A nanobody against thioredoxin

The nanobody covered a surface of thioredoxin made up of beta strands, neighbouring loops and part of a helix. Hydrophobic side chains lay there beside exposed backbone groups and several acidic residues. All structures and binding effects described here were computed rather than measured, and may be mistaken.

Target sequence: MVEIFGFEGYNCKYCQNAKRLCEARKIPYIYIPVNDGVDENGRPVKIDSIIADIQDRAGVEVIATMPQIFYDGDYIGGFDEFRSFVVKNKING

Starting nanobody sequence: QVQLVETGGGLVQAGGSLRLSCAASGNIFSIELMGWYRQAPGKQRELVAAIYSDGETAYADSVQGRFTISRDNAKNAVYLQMNSLTPEDTAVYFCNAYARGSGPSGTREFYWGQGTQVTVSS

Predicted starting complex, target first:
């Protein structure tokens, strides 16, 4: 089971790529938006409780990019780390 | 403020069944996603099953075909029917909700229950 934390209502190509990779390989996943809309400048309004949950689970102080991806509870990282993980470990649904 | 309360945990023999329940209460406008996580001693918390407001579900491979998630939108409740239990299913099970509090402009938040223990003996 994959958890994909990413933006909603905002152009995030790597967020969409992560979903597409799961769909193509039939990997079960959920997508959790980390923002509650966008502000007047089109910037995502981050949800502090979700950002804090990611930081705690991943053991990081700063989340610089989206998406943030977990597999079976383990922190994988962003899309590049997730794609490499899926290919290297031959993950399929 | 939204509160989640789990019930239905306990001790069961291998091959047995349990049904977990979780009810959300408080100022709730909508609950977009509900789920069950579990954490065994010394392991990371893992997502077991999730259900969207439209009824779409996702399951971990380790429970597919044995566990069934369902929700009652009128009661803001989620259930986990756990069949064919094995000792590897022993964990604290947590209810989780991605929900919007009071009103359509209320903030979306990630809510957690306190957990309920499930112990499967051989």
């Amino acid at each position: 089971m994959v958890e994909i934390f990413g933006f909603e209502g905002y152009n995030c190509k790597y967020c969409q790529n992560a979903k597409r990779l799961c769909e193509a390989r039939k990997i079960p996943y959920i997508y959790i938006p980390v923002n509650d809309g966008v502000d007047e400048n089109g910037r995502p309004v981050k949800i502090d409780s979700i950002i804090a949950d990611i930081q705690d689970r991943a053991g990081v102080e700063v989340i610089a990019t989206m998406p943030q991806i977990f597999y079976d509870g383990d922190y994988i990282g962003g899309f590049d780390e997730f794609r490499s993980f899926v290919v290297k470990n031959k993950i399929n649904g | 403020q939204v509160q989640l309360v789990e019930t239905g945990g306990g001790l069961v023999q291998a091959g047995g069944s349990l049904r977990l329940s979780c009810a959300a209460s408080g100022n709730i406008f909508s609950i977009e996603l509900m789920g069950w996580y579990r954490q065994a001693p010394g392991k990371q918390r893992e997502l077991v099953a999730a259900i969207y407001s439209d009824g779409e579900t996702a399951y971990a491979d380790s429970v597919q075909g044995r566990f069934t998630i369902s929700r009652d939108n009128a009661k803001n409740a989620v259930y986990l029917q756990m069949n064919s239990l094995t000792p590897e299913d022993t964990a604290v099970y947590f209810c989780n909700a991605y929900a919007r509090g009071s009103g359509p402009s209320g903030t979306r938040e990630f809510y957690w229950g306190q957990g309920t223990q499930v112990t499967v003996s051989s």

Numbering is sequential along each chain and follows no antibody scheme, and residues belong to the nanobody unless marked as the target's. At the start, framework residues Y37 and L47 met target E3, with L47 also resting against target M1 and I30. Y52 in CDR2 hydrogen-bonded to the backbone of target Y31, while CDR3 reached across the loops to the helix. Each mutant was made from, and compared with, the best sequence so far, called the working design.

The first mutant combined Y98M and S105R in CDR3, and predicted binding improved. Tyrosine had touched target P33 and I50 and hydrogen-bonded to the proline's backbone, whereas methionine kept only the packing against the proline. Meanwhile R108 gained contacts with target P33 and I47 and a hydrogen bond to the backbone of target N35, suggesting that the slimmer side chain let it settle closer. Position 105 had no lasting contact before or after. Both changes were carried forward.

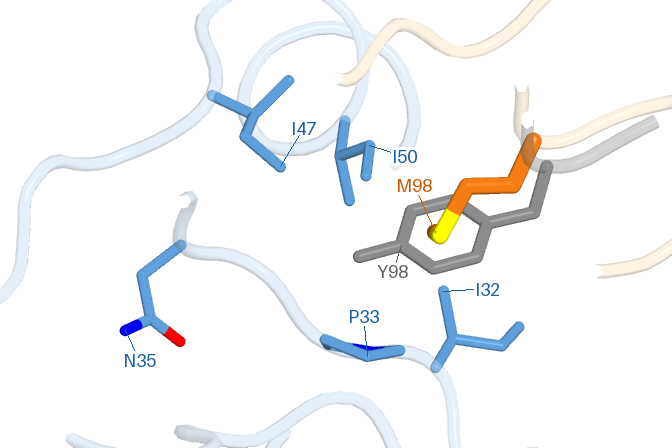
Y98M near target I32, P33, N35, I47 and I50, with the old side chain gray, the new one orange and target residues blue. These views use one predicted model apiece and draw its polar contacts as dashes; only those that persist from model to model count as bonds in the text.

The reversal M98Y reduced predicted binding. Tyrosine recovered its former contacts, but R108 lost its packing against target P33 and I47. Because R105 remained, this comparison isolated a benefit of methionine in this setting, perhaps exerted through R108.

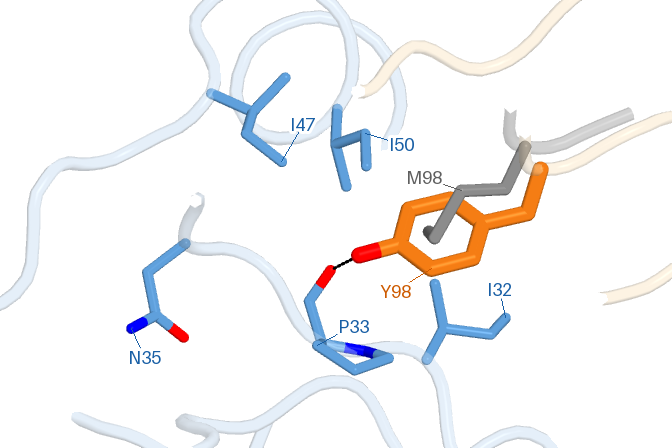
M98Y beside target I32, P33, N35, I47 and I50.

With R108D in CDR3, predicted binding was greatly reduced. Arginine had formed a salt bridge with target E8, lain against target P33, D36 and I47, and made backbone-mediated hydrogen bonds with target N35 and D36. The mutant could not be placed reliably, so its contacts were unknown, but a short, negative side chain would be expected to suit this acidic site poorly.

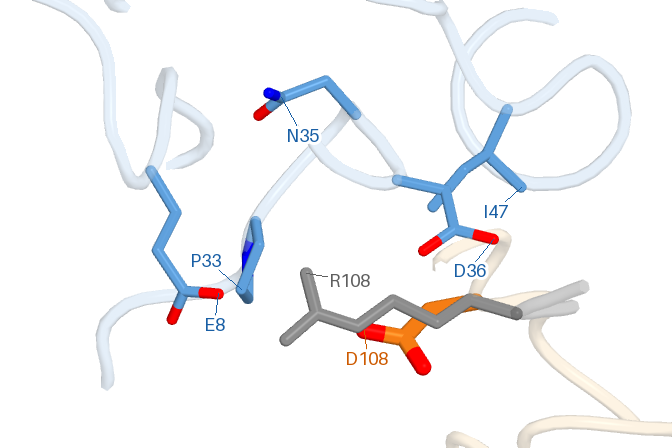
R108D laid onto the earlier design's pose, near target E8, P33, N35, D36 and I47.

E109R, one position along, reduced predicted binding. Glutamate had hydrogen-bonded to target S49 in the helix, while arginine only grazed target I47 and S49. The added positive charge found no acidic partner to offset the lost bond.

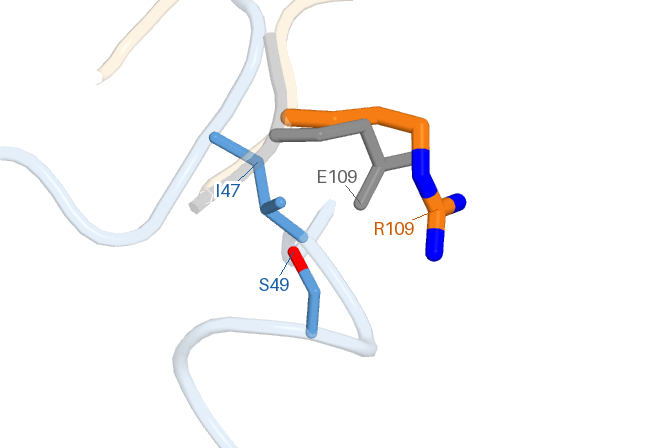
E109R beside target I47 and S49.

Pairing Y59F in CDR2 with F110Q in CDR3 reduced predicted binding. F110 had nestled among target F5, I32, S49, I50 and D53. Glutamine kept the packing with target I50 and hydrogen-bonded to target D53, while M98 lost contact with target P33. Position 59 stayed at the fringe, near target M1 and P28. Lost hydrophobic packing was a plausible cause, although the two changes were not separated.

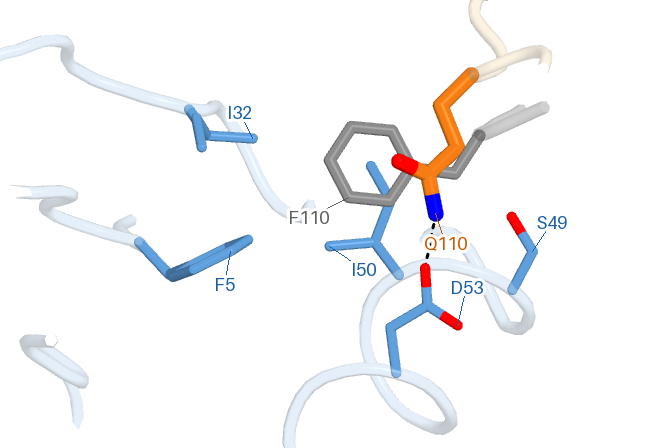
F110Q among target F5, I32, S49, I50 and D53.

Predicted binding was reduced by F110N alone. Asparagine preserved the hydrogen bond from its backbone to target S49, touched target I50 and added a bond to target D53, but no longer reached target F5 or I32. A new hydrogen bond apparently did not repay the cost of putting an amide into a partly hydrophobic site.

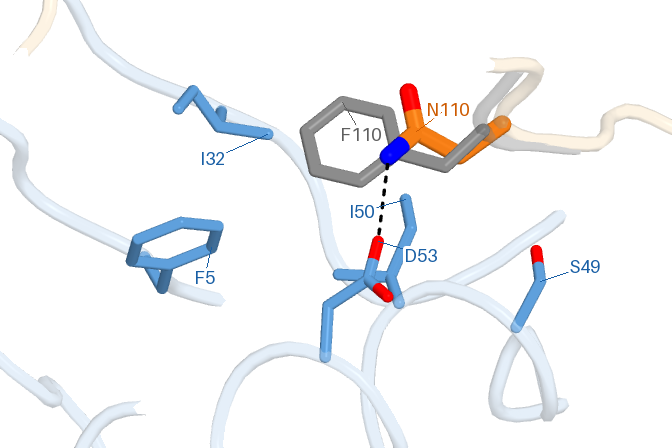
F110N among target F5, I32, S49, I50 and D53.

When R108V accompanied F110N, predicted binding was reduced. Valine touched target D36 and I47 but lacked arginine's salt bridge and hydrogen bonds, and asparagine again missed target F5 and I32. New contacts appeared between L33 and target I30, E109 and the backbone of target S49, and W112 and target D53, yet these evidently fell short of compensating.

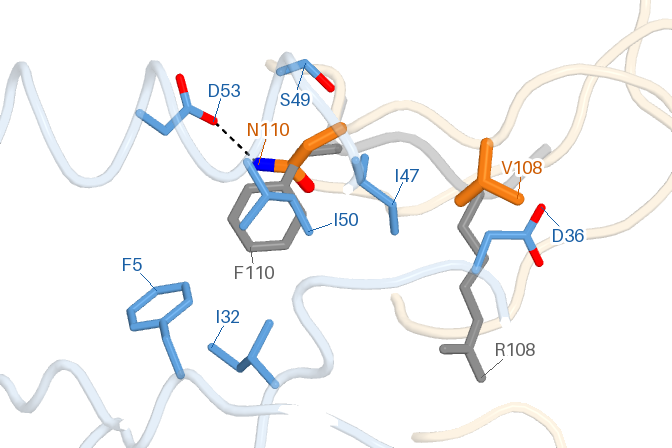
F110N and R108V with target F5, I32, D36, I47, S49, I50 and D53.

The change F110M improved predicted binding. Of the phenylalanine's contacts, methionine retained only that with target I50, and E32 in CDR1 came close to the similarly charged target E8. These contacts did not explain the gain. A flexible, nonpolar side chain may have fitted beside the helix more easily than a rigid ring, without the cost of stripping water from an amide. M110 joined M98 and R105 in the working design.

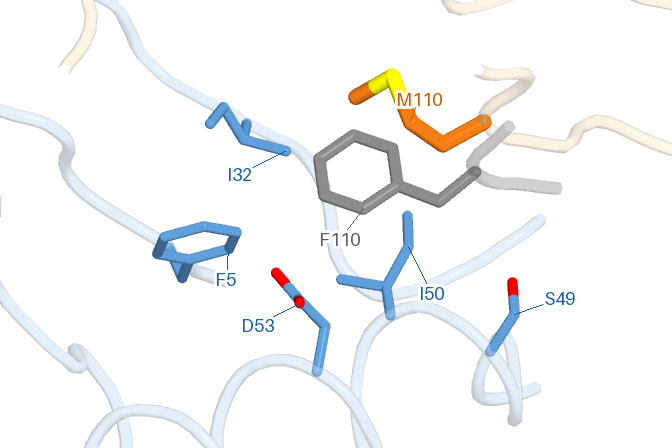
F110M among target F5, I32, S49, I50 and D53.

A mutant carrying A58I in CDR2 and R100F in CDR3 had reduced predicted binding. Isoleucine touched target M1, as alanine had, but phenylalanine only brushed target D36, with which arginine had formed a salt bridge. A50 also lost its contact with target I30. The missing charge pair was a likely contributor, though the extra bulk at position 58 could not be excluded.

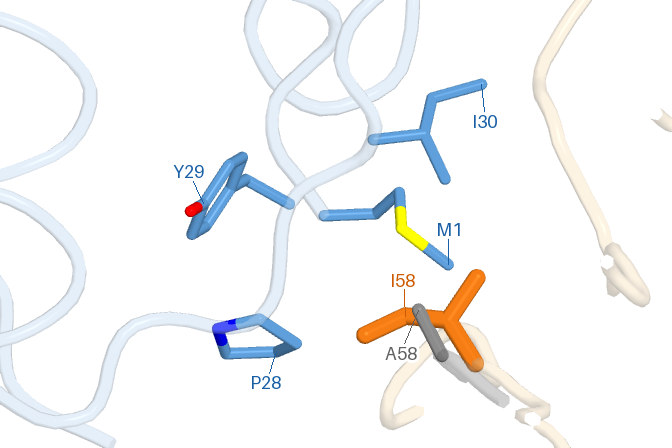
A58I near target M1, P28, Y29 and I30.

R108Y greatly reduced predicted binding. The ring still lay against target D36 and I47, but the salt bridge to target E8, the contact with target P33 and the hydrogen bonds were gone. M98 reached target I50 and E32 moved away from target E8, without rescuing the mutant. Bulk alone seemed a poor substitute for arginine's charge and hydrogen bonding.

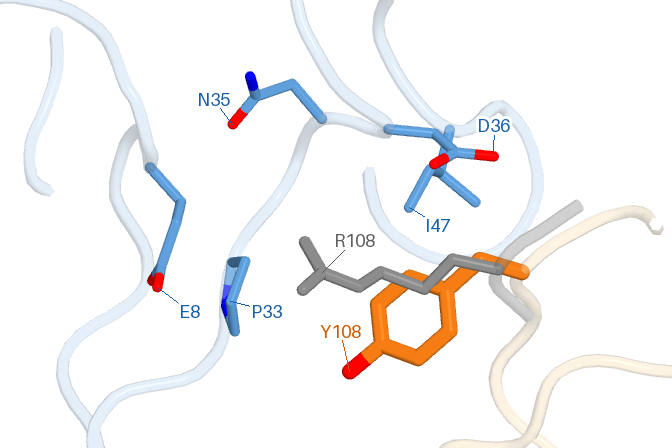
R108Y near target E8, P33, N35, D36 and I47.

Together, L33I in CDR1 and M98Y left predicted binding essentially unchanged. Position 33 remained in marginal contact with target Y31. Tyrosine packed against target I32, P33 and I50 and restored its hydrogen bond, M110 reached target I32, and E32 drew away from target E8. Against this, R108 lost its contacts with target P33 and N35. Gains and losses may have balanced, and either I33 or M110 could have made tyrosine more acceptable than before. Neither change was kept.

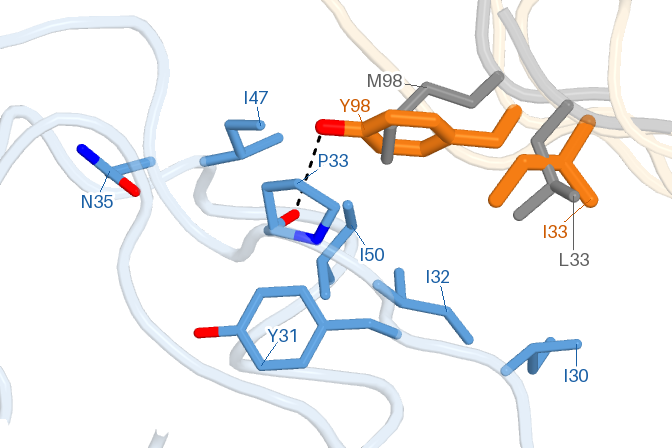
M98Y and L33I with target I30, Y31, I32, P33, N35, I47 and I50.

S53R in CDR2, combined with E109Q, reduced predicted binding. Position 53 made no persistent contact in either form, and glutamine kept the hydrogen bond to target S49, although R108 slipped off target P33. Preserving that bond was therefore not enough, but the contacts did not reveal which change was responsible.

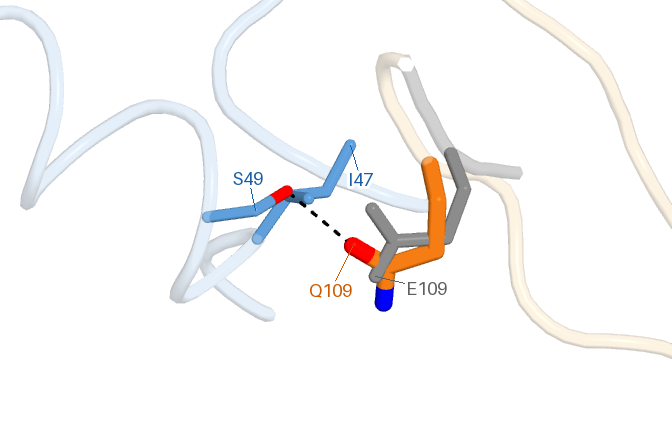
E109Q beside target I47 and S49.

For Y59W, predicted binding was reduced. Tryptophan, like tyrosine, merely skimmed target M1 and P28, and M98 gained a contact with target I50. Nothing in these contacts accounted for the decline.

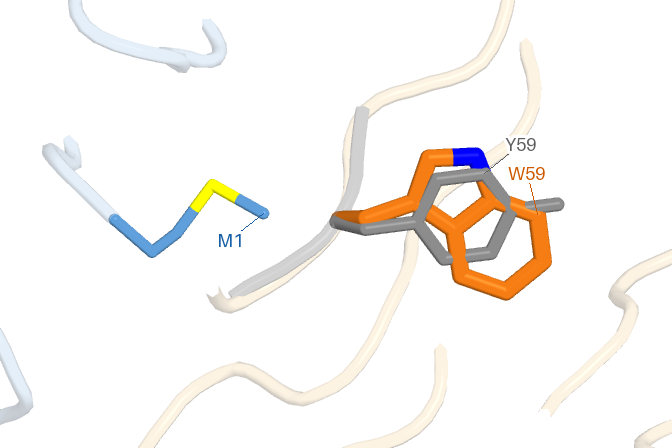
Y59W near target M1.

After T107K in CDR3, predicted binding was about the same. Both side chains made only glancing contact with target D36, and lysine formed no salt bridge, so mere proximity to an acid seemed to offer little. The working design kept threonine.

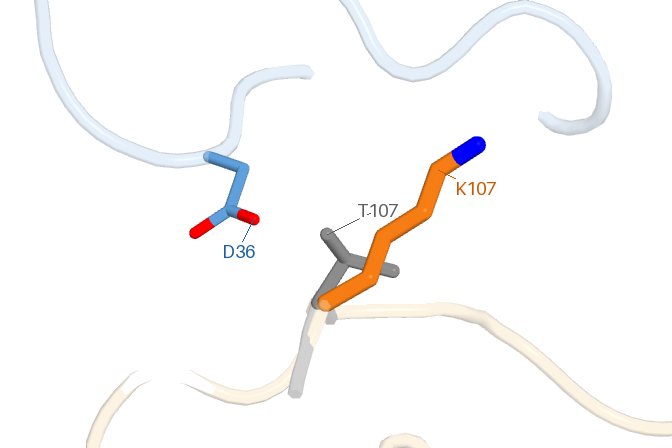
T107K near target D36.

A50L in CDR2 sharply reduced predicted binding. Alanine's methyl group had rested against target I30, and the mutant gave no dependable model of the complex. The simplest inference was that leucine was too large for a place where the two proteins approached closely.

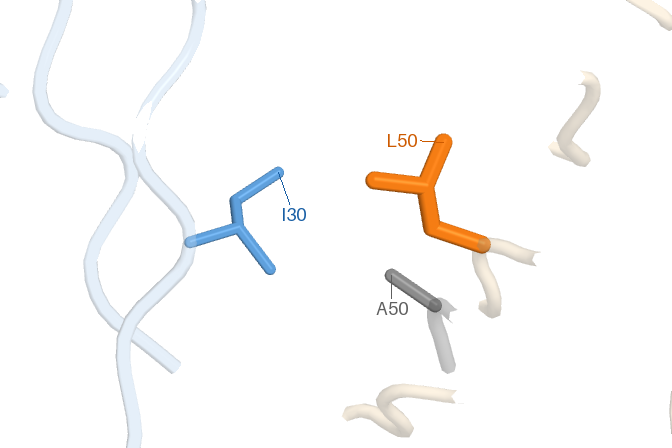
A50L beside target I30.

Predicted binding was greatly reduced with R108G, and the arrangement of the complex was uncertain. Glycine had no side chain to pair with target E8 or cover target P33, D36 and I47, and it may also have loosened the loop. Since no negative charge was introduced, losing arginine appeared costly even without repulsion.

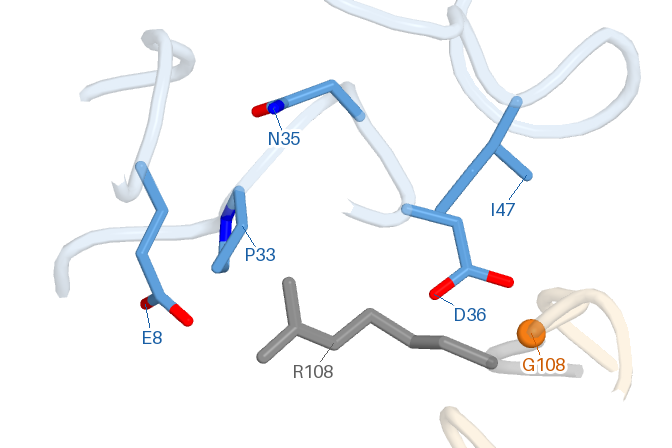
R108G near target E8, P33, N35, D36 and I47.

The combination of Y52D and R108L greatly reduced predicted binding. Aspartate lost the hydrogen bond to the backbone of target Y31 and found no stable replacement. Leucine, like valine and tyrosine before it, kept only the packing with target D36 and I47. L33 replaced A50 against target I30, and E109 and M110 gained backbone-mediated bonds with target S49. Both changes removed polar interactions, so the loss could not be assigned to either alone.

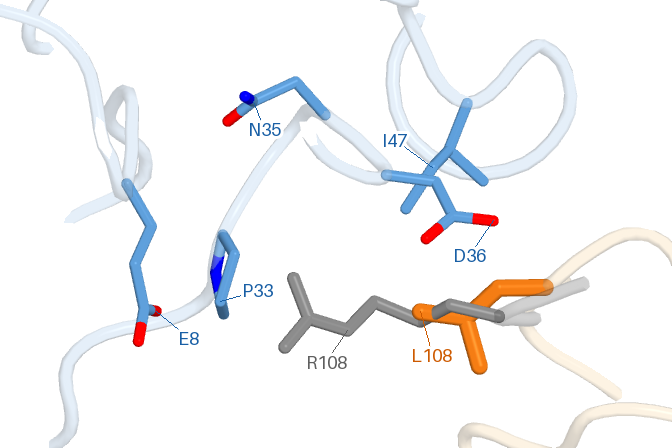
R108L near target E8, P33, N35, D36 and I47.

The best design overall carried Y98M, S105R and F110M. Its predicted binding was greatly improved over the start, and its interface was modelled with confidence.

Final nanobody sequence: QVQLVETGGGLVQAGGSLRLSCAASGNIFSIELMGWYRQAPGKQRELVAAIYSDGETAYADSVQGRFTISRDNAKNAVYLQMNSLTPEDTAVYFCNAMARGSGPRGTREMYWGQGTQVTVSS

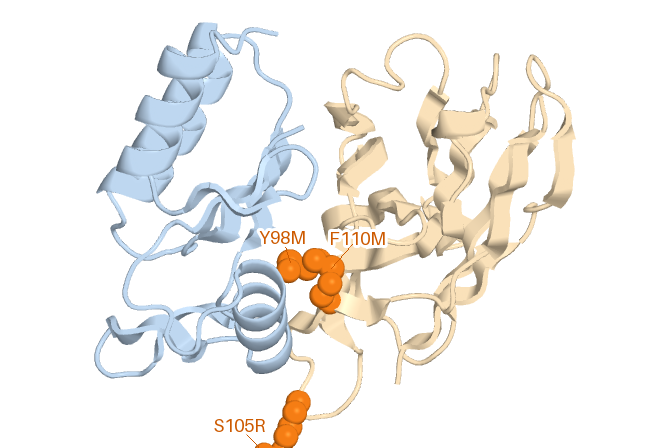
The final complex, with the target pale blue, the nanobody pale orange and side chains that differ from the start as orange spheres.

On this surface, the predictions most clearly favored arginine at position 108, where one residue paired with target E8, hydrogen-bonded to a loop and packed against target P33 and I47. They also favored flexible, nonpolar methionine at 110 and, depending on its surroundings, at 98, together with a small residue at 50 facing target I30. Glutamate at 109 and tyrosine at 59 were best retained. Support for R100 opposite target D36 and Y52 opposite target Y31 came only from paired changes, and no separate benefit was shown for R105. The framework contacts of Y37 and L47, and a salt bridge from R45 to target D53, completed the interface but went untested. The predictions argued against replacing R108, placing amides at 110 or adding bulk at 50, and gave no reason to add positive charge where it could not engage an acidic partner.